Substitutions in a minibinder against a YopX domain protein

The target was a YopX protein domain-containing protein from Prevotellaceae.

Target sequence: MAKREILFRGWNKKNKKWIYGYYFTYRGNHFISPDDKVNPLDTYKDYVVDADTVGQYTGLKDAKGKRIFEGDIIVYSGCNHTVQYNDDRSRFVVVPEGFASIQFDVDQQMINECKNVVAGNVQENKELIKTK

Starting binder sequence: MLLLDKTVKFLVRDGDDIYVLDVNDGTAYRVPVSKFGDDEFDDFVRITDKDEFKRLKAILKLFLFREGITEVDPDRIYVIQV

The predicted pose of the binder on its target:
């Protein structure tokens, strides 16, 4: 049985880029190490991420093969939906723009059949997620 | 007053609001949850914003897809988020 990829991303404010890899905390700061060949104690200062932007890989890929992370924006029927983790249900969901509590489970079958693609993310594309 | 005809309607709850979509005439309304079903409540808000209506239709399409509904029963009221 194939193991699921366990990946995270976080926004590095210094370089204005996402860092993808292995998440850890140290003395109140948040870091993502980009691969397993880098000793985090040697390089962690370069991989500081904003805690509020840390998101997990969902295990799903969009119609173009791009990995879908928490905070990504996917399009369904011409409307933006934000990928979120629902703590109470222990699952990833999509939340349509303009609504507070409406959500749908997301799985690979939906994406494959609906040809959903990532259009952006909540950190870089705030203009895509109008709340009102 | 909400028209209670038996055409196909979809009810979508979002927090303290209920949206009512009537797919036959392409209209939608918003009503507070606290007022839903109140025979004396006359102040339904007609949804006239095209983008808001488009977003409601996208919710309906995703619901039908997730439920595997390929034929809509005209005598049934469908409830999303209950």
């Amino acid at each position: 049985m194939a193991k699921r990829e366990i990946l995270f991303r976080g926004w590095n404010k210094k370089n204005k880029k996402w860092i993808y890899g292995y998440y850890f905390t140290y003395r109140g700061n948040h870091f993502i190490s980009p691969d397993d060949k880098v000793n985090p104690l040697d390089t962690y200062k370069d991989y500081v991420v904003d805690a509020d932007t840390v998101g997990q890989y969902t295990g799903l890929k969009d119609a173009k093969g791009k990995r879908i992370f928490e905070g990504d924006i996917i399009v369904y029927s011409g409307c933006n939906h934000t990928v979120q983790y629902n703590d109470d249900r222990s699952r990833f969901v999509v939340v349509p723009e303009g609504f507070a509590s409406i959500q749908f489970d997301v799985d690979q079958q939906m994406i494959n059949e609906c040809k959903n693609v990532v259009a952006g993310n909540v950190q870089e594309n705030k203009e895509l997620i109008k709340t009102k | 007053m909400l028209l209670l005809d038996k055409t196909v309607k979809f009810l979508v709850r979002d927090g303290d609001d209920i949206y009512v979509l009537d797919v036959n005439d392409g209209t939608a309304y918003r009503v507070p949850v606290s007022k839903f079903g109140d025979d004396e409540f006359d102040d339904f808000v007609r949804i006239t914003d095209k983008d808001e209506f488009k977003r409601l239709k996208a919710i309906l399409k995703l619901f039908l897809f997730r439920e595997g509904i390929t034929e809509v029963d005209p005598d049934r009221i469908y409830v999303i988020q209950v």

All structures and outcomes below are computed predictions, and none has been checked by experiment.

1. The binder with I59Y was predicted to fall far short of the starting design, which served as the first template. In the binder's helix, I59 had nestled against target P96, F99, I102 and F104. The variant could not be placed reliably on the target, perhaps because this nonpolar patch had no room for a large ring with a hydroxyl group.

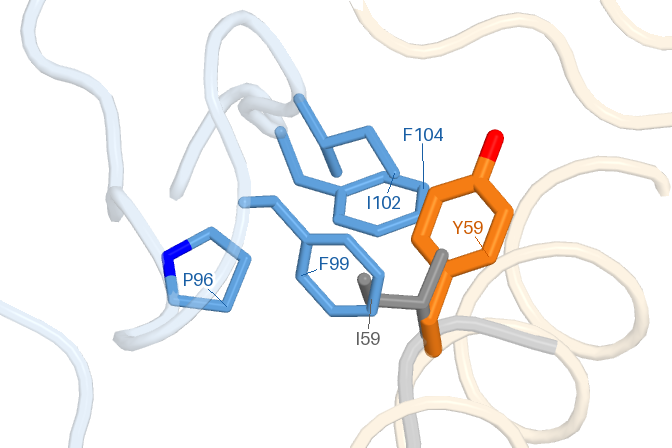
I59Y, with the old side chain in gray, the new one in orange, and target P96, F99, I102 and F104 in blue. Here and below, any dashes link polar atoms that lie close in one sampled model; a bond that most other predictions lack is treated as absent in the text.

2. With R66E, modelled binding appeared diminished. Binder R66, further along the helix, had formed a salt bridge with target D107. No dependable complex emerged for the variant, but reversing the charge plausibly turned that attraction into repulsion.

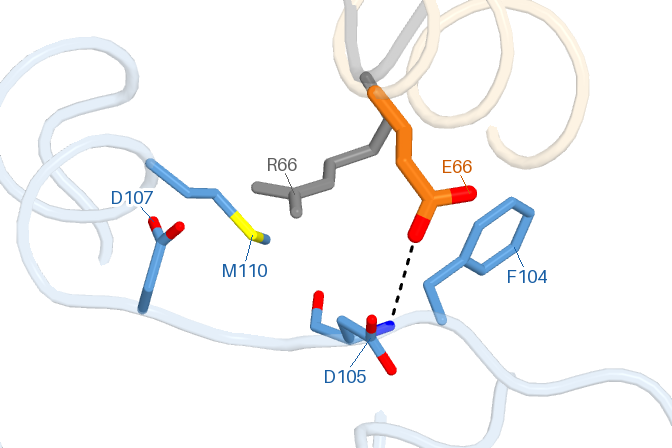
R66E beside target F104, D105, D107 and M110.

3. The E52I variant was predicted to bind much more strongly and became the template. On the binder's helix, E52 had made no lasting contact, whereas isoleucine lay against target K132, possibly suiting the hydrocarbon stretch of that lysine. Binder K61 also gained a hydrogen bond to target S77, while binder D14 and I59 lost their packing against target I102. These modest changes did not fully explain so large a gain.

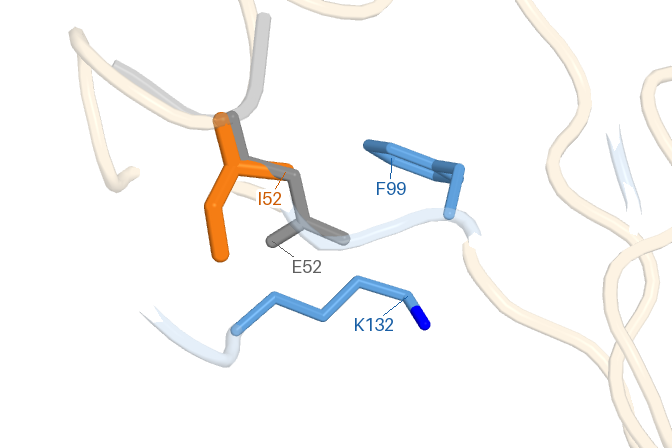
E52I with target F99 and K132.

4. The D22N variant was expected to bind about as tightly as the template and was not kept. Neither side chain engaged the target from this site on the binder's second strand, so its charge seemed unimportant. The hydrogen bond from binder K61 to target S77 disappeared at no evident cost.

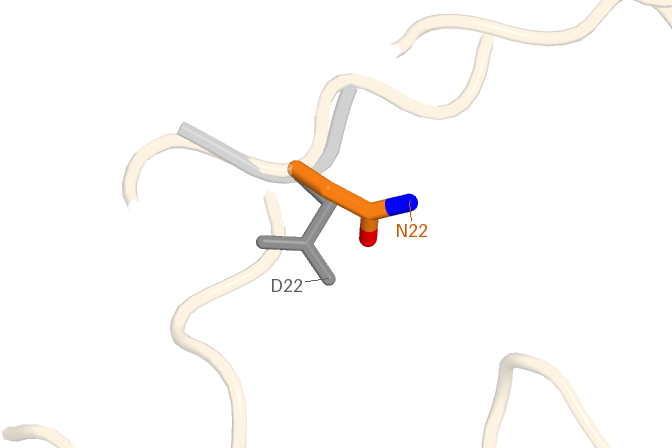
D22N, with no target residue near enough to draw.

5. The binder with L62M/R66E underperformed the template in the predictions. On the helix, methionine preserved leucine's contacts with target Y76, F104 and M110, reached target V94, and made a backbone hydrogen bond to Y76. Binder E66 still hydrogen-bonded to the backbone of target D105, but brought a negative charge near that aspartate and gave up arginine's contacts with target F104 and D107. Binder K61 also lost its bond to target S77. Given variant 2, the charge reversal was the likelier culprit, although L62M was never tried alone.

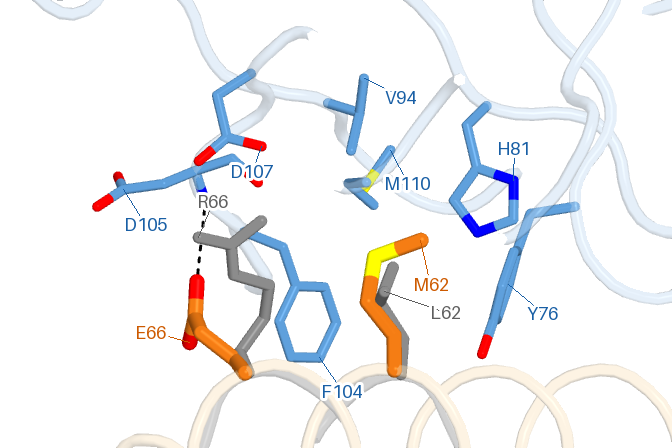
L62M/R66E among target Y76, V94, F104, D105, D107 and M110.

6. In the presence of F65V, computed binding appeared greatly diminished. From the binder's helix, F65 had spanned target M110, E113 and C114, of which valine reached only C114. Some packing appeared elsewhere, but hydrogen bonds to target Y76, S77 and S101 were lost. A short, branched side chain was probably unable to cover the target helix as the broad ring had.

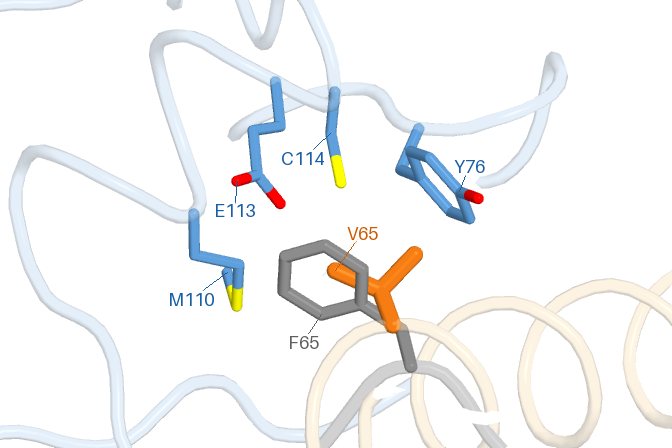
F65V facing target Y76, M110, E113 and C114.

7. The A58L variant was predicted to bind much less strongly. Binder A58 had rested on target C79, and with leucine there the binder found no convincing position. The methyl group likely filled what little space lay between helix and target, so extra bulk would push them apart.

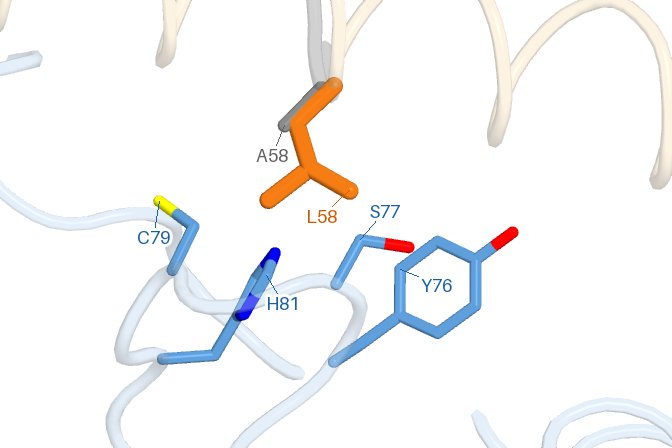
A58L near target Y76, S77, C79 and H81.

8. The D14Y/L62E variant was expected to bind far more weakly than the template. On the binder's first strand, D14 had touched target F99, hydrogen-bonded to target A100 and S101, and paired with the charge of target K132. Binder L62 had sat against target Y76, F104 and M110. The variant's binding arrangement was uncertain. Disrupting the polar network or putting a charge into a nonpolar patch could each have done harm, and their effects could not be separated.

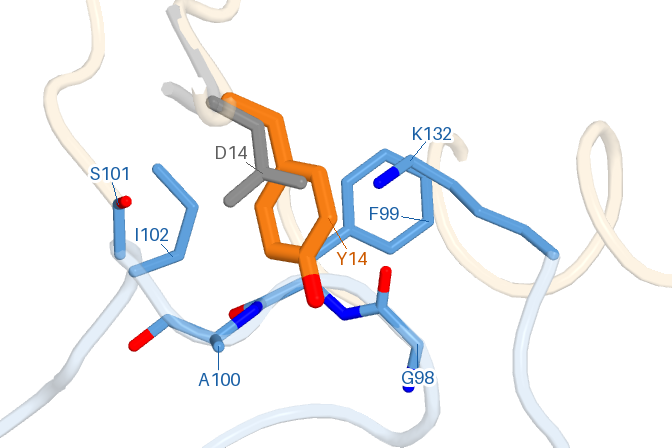
D14Y, with the variant laid onto the earlier design's pose, beside target F99, A100, S101 and K132.

9. The binder with D14S was predicted to underperform the template. Serine stayed against target F99 but lacked aspartate's hydrogen bonds to target A100 and S101 and its salt bridge to target K132. Binder R55 also lost its hydrogen bond to the backbone of target E97. A neutral hydroxyl seemed a poor stand-in for a carboxylate, which can accept several hydrogen bonds at once.

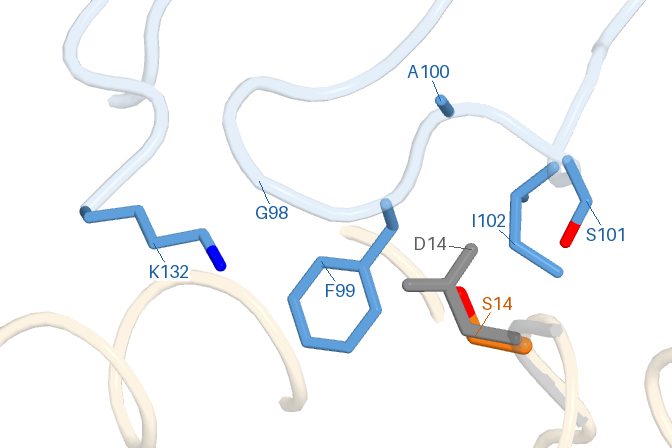
D14S with target F99, A100, S101 and K132.

10. With V12T/T70K, modelled binding appeared essentially unaffected, and the template stood. Threonine, close to valine in shape, maintained the contact between the binder's first strand and target I102, which binder I59 also touched again. Binder loop position 70 had no persistent partner on the target before or after.

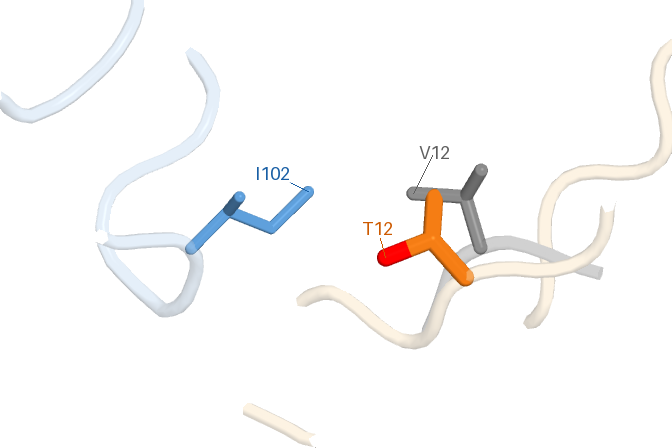
V12T next to target I102.

11. The T7N/D43S variant was predicted to bind about as strongly as the template and was not carried forward. Both substitutions lay in binder loops, where neither old nor new side chains held on to the target, which probably explained the lack of effect.

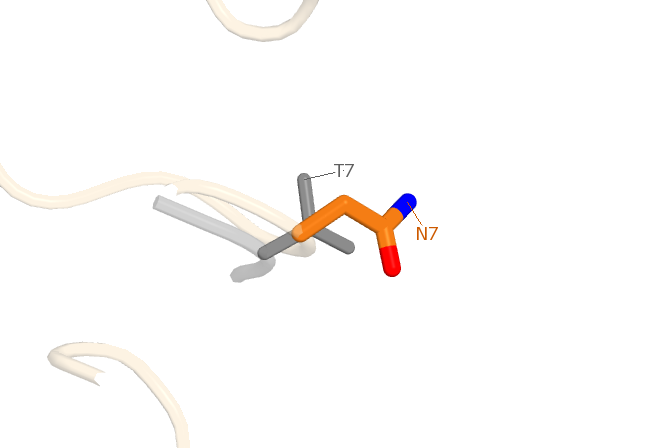
T7N, with no target residue within drawing range.

12. The L56Y variant was expected to bind far more weakly. L56, in the binder's helix, had leaned on target F99, as had binder D14, Y19, R55 and I59. Tyrosine may have overcrowded this cluster, though there was no trustworthy complex to confirm it.

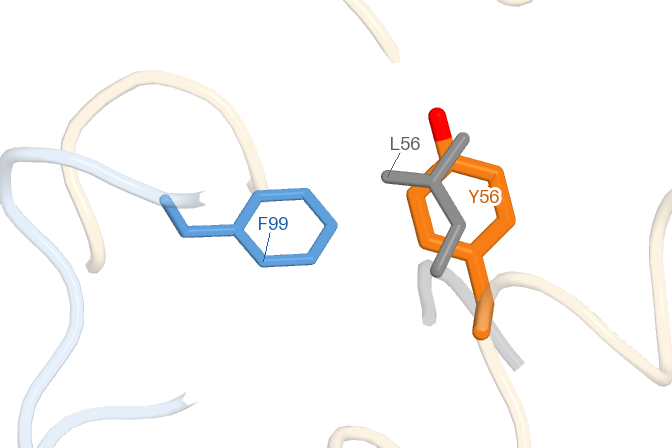
L56Y beside target F99.

13. The binder with D14G fell far below the template in predicted binding. Glycine retained none of aspartate's contacts, not even the one with target F99 that serine had kept. Binder G15, Y19 and R55 also lost interactions with target S101, F99 and E97, respectively, and added packing by binder I59 and I80 did not compensate. The decline from aspartate through serine to glycine suggested that both polar bonds and packing mattered, and glycine may also have loosened the strand.

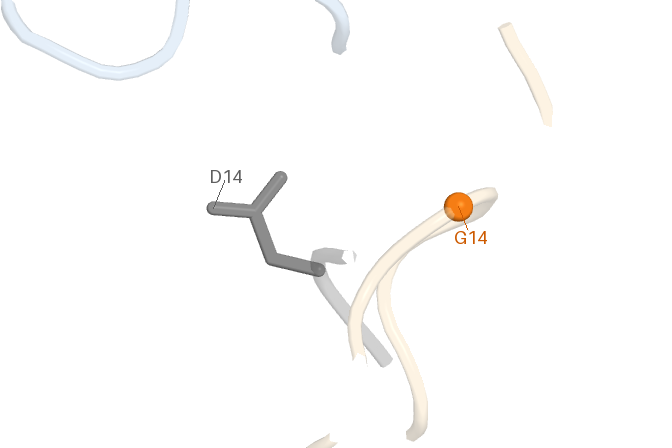
D14G, with the old binder laid onto the new pose and no target residue close enough to draw.

14. In the presence of R55M, computed binding appeared little changed, so arginine stayed. From the binder's helix, R55 had touched target E97 and F99, with a salt bridge to E97 and a hydrogen bond to its backbone. Methionine dropped the polar bonds but lay across target C79, P96, E97 and F99. The broader packing apparently offset the loss.

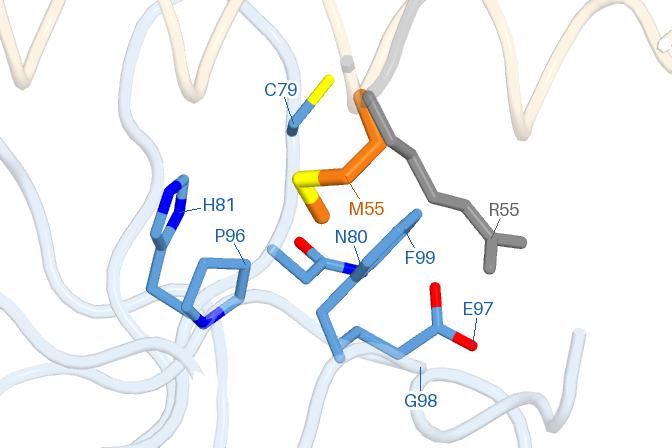
R55M among target C79, P96, E97 and F99.

15. The N24S/I80L variant was predicted to bind more strongly and became the template. Binder loop position 24 made no consistent contact in either form. On the fourth strand, binder I80 had only grazed target F104, whereas leucine, which branches further from the backbone, settled against it. Binder D14 and I59 regained contact with target I102, and binder Q81 hydrogen-bonded to the backbone of target S101, although D14 lost its bond to that serine's side chain. The contacts pointed toward I80L, but neither substitution was tested alone.

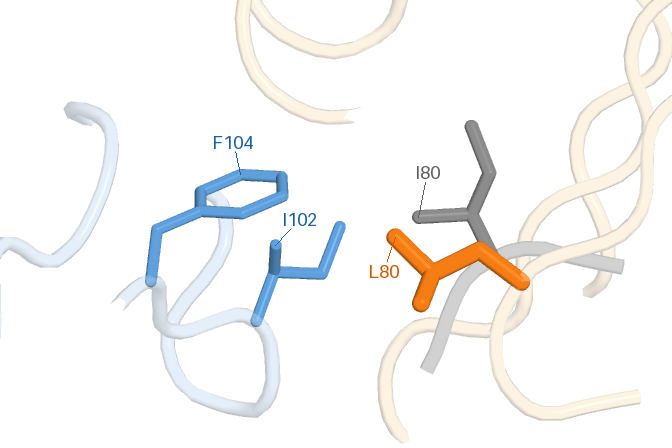
I80L with target I102 and F104.

16. The V12T variant was expected to bind about as tightly as the new template and was not adopted. Threonine again took over valine's contact with target I102, and binder D14 recovered its hydrogen bond to the side chain of target S101. As in variant 10, a hydroxyl seemed acceptable when the shape was preserved.

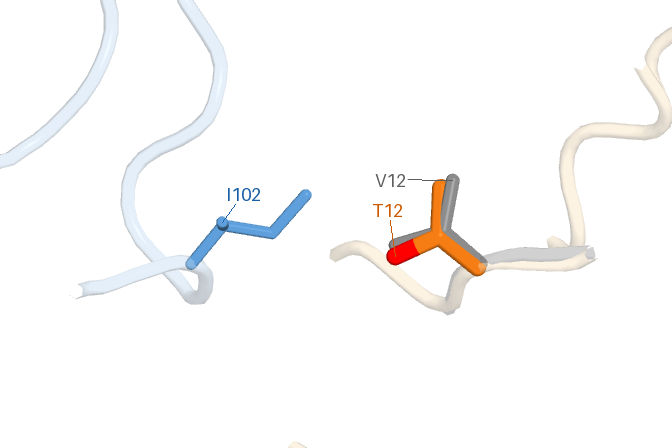
V12T beside target I102.

The best design came from variant 15 and carried N24S/E52I/I80L. It was predicted to bind far better than the starting design, with a confidently modelled interface.

Final binder sequence: MLLLDKTVKFLVRDGDDIYVLDVSDGTAYRVPVSKFGDDEFDDFVRITDKDIFKRLKAILKLFLFREGITEVDPDRIYVLQV

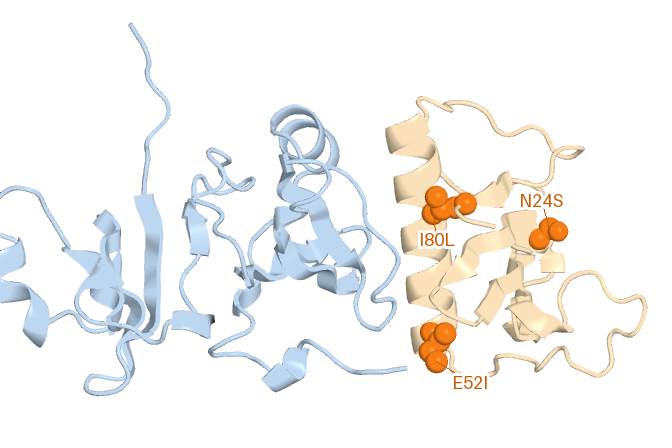
The final complex, with the target in pale blue, the binder in pale orange, and the N24S/E52I/I80L side chains as orange spheres.

Overall, the predictions favored a closely fitted nonpolar face on the binder's helix. This meant a small A58 against target C79, aliphatic L56 and I59 around target F99, L62 against target Y76, F104 and M110, and a broad F65 ring over target M110, E113 and C114. Isoleucine was much preferred to glutamate at binder position 52, beside target K132. Binder L80, against target F104, was favored in combination with S24.

Among polar contacts, the predictions favored aspartate at binder position 14, for target A100, S101 and K132, and arginine at binder position 66, for target D105 and D107. The binder tolerated methionine at 55 and threonine at 12, and the substitutions tried at 7, 22, 43 and 70 made little difference. The binder changes to avoid were added bulk at 56, 58 or 59, a small side chain at 65, a negative charge at 66 (and possibly 62), and loss of the carboxylate at 14.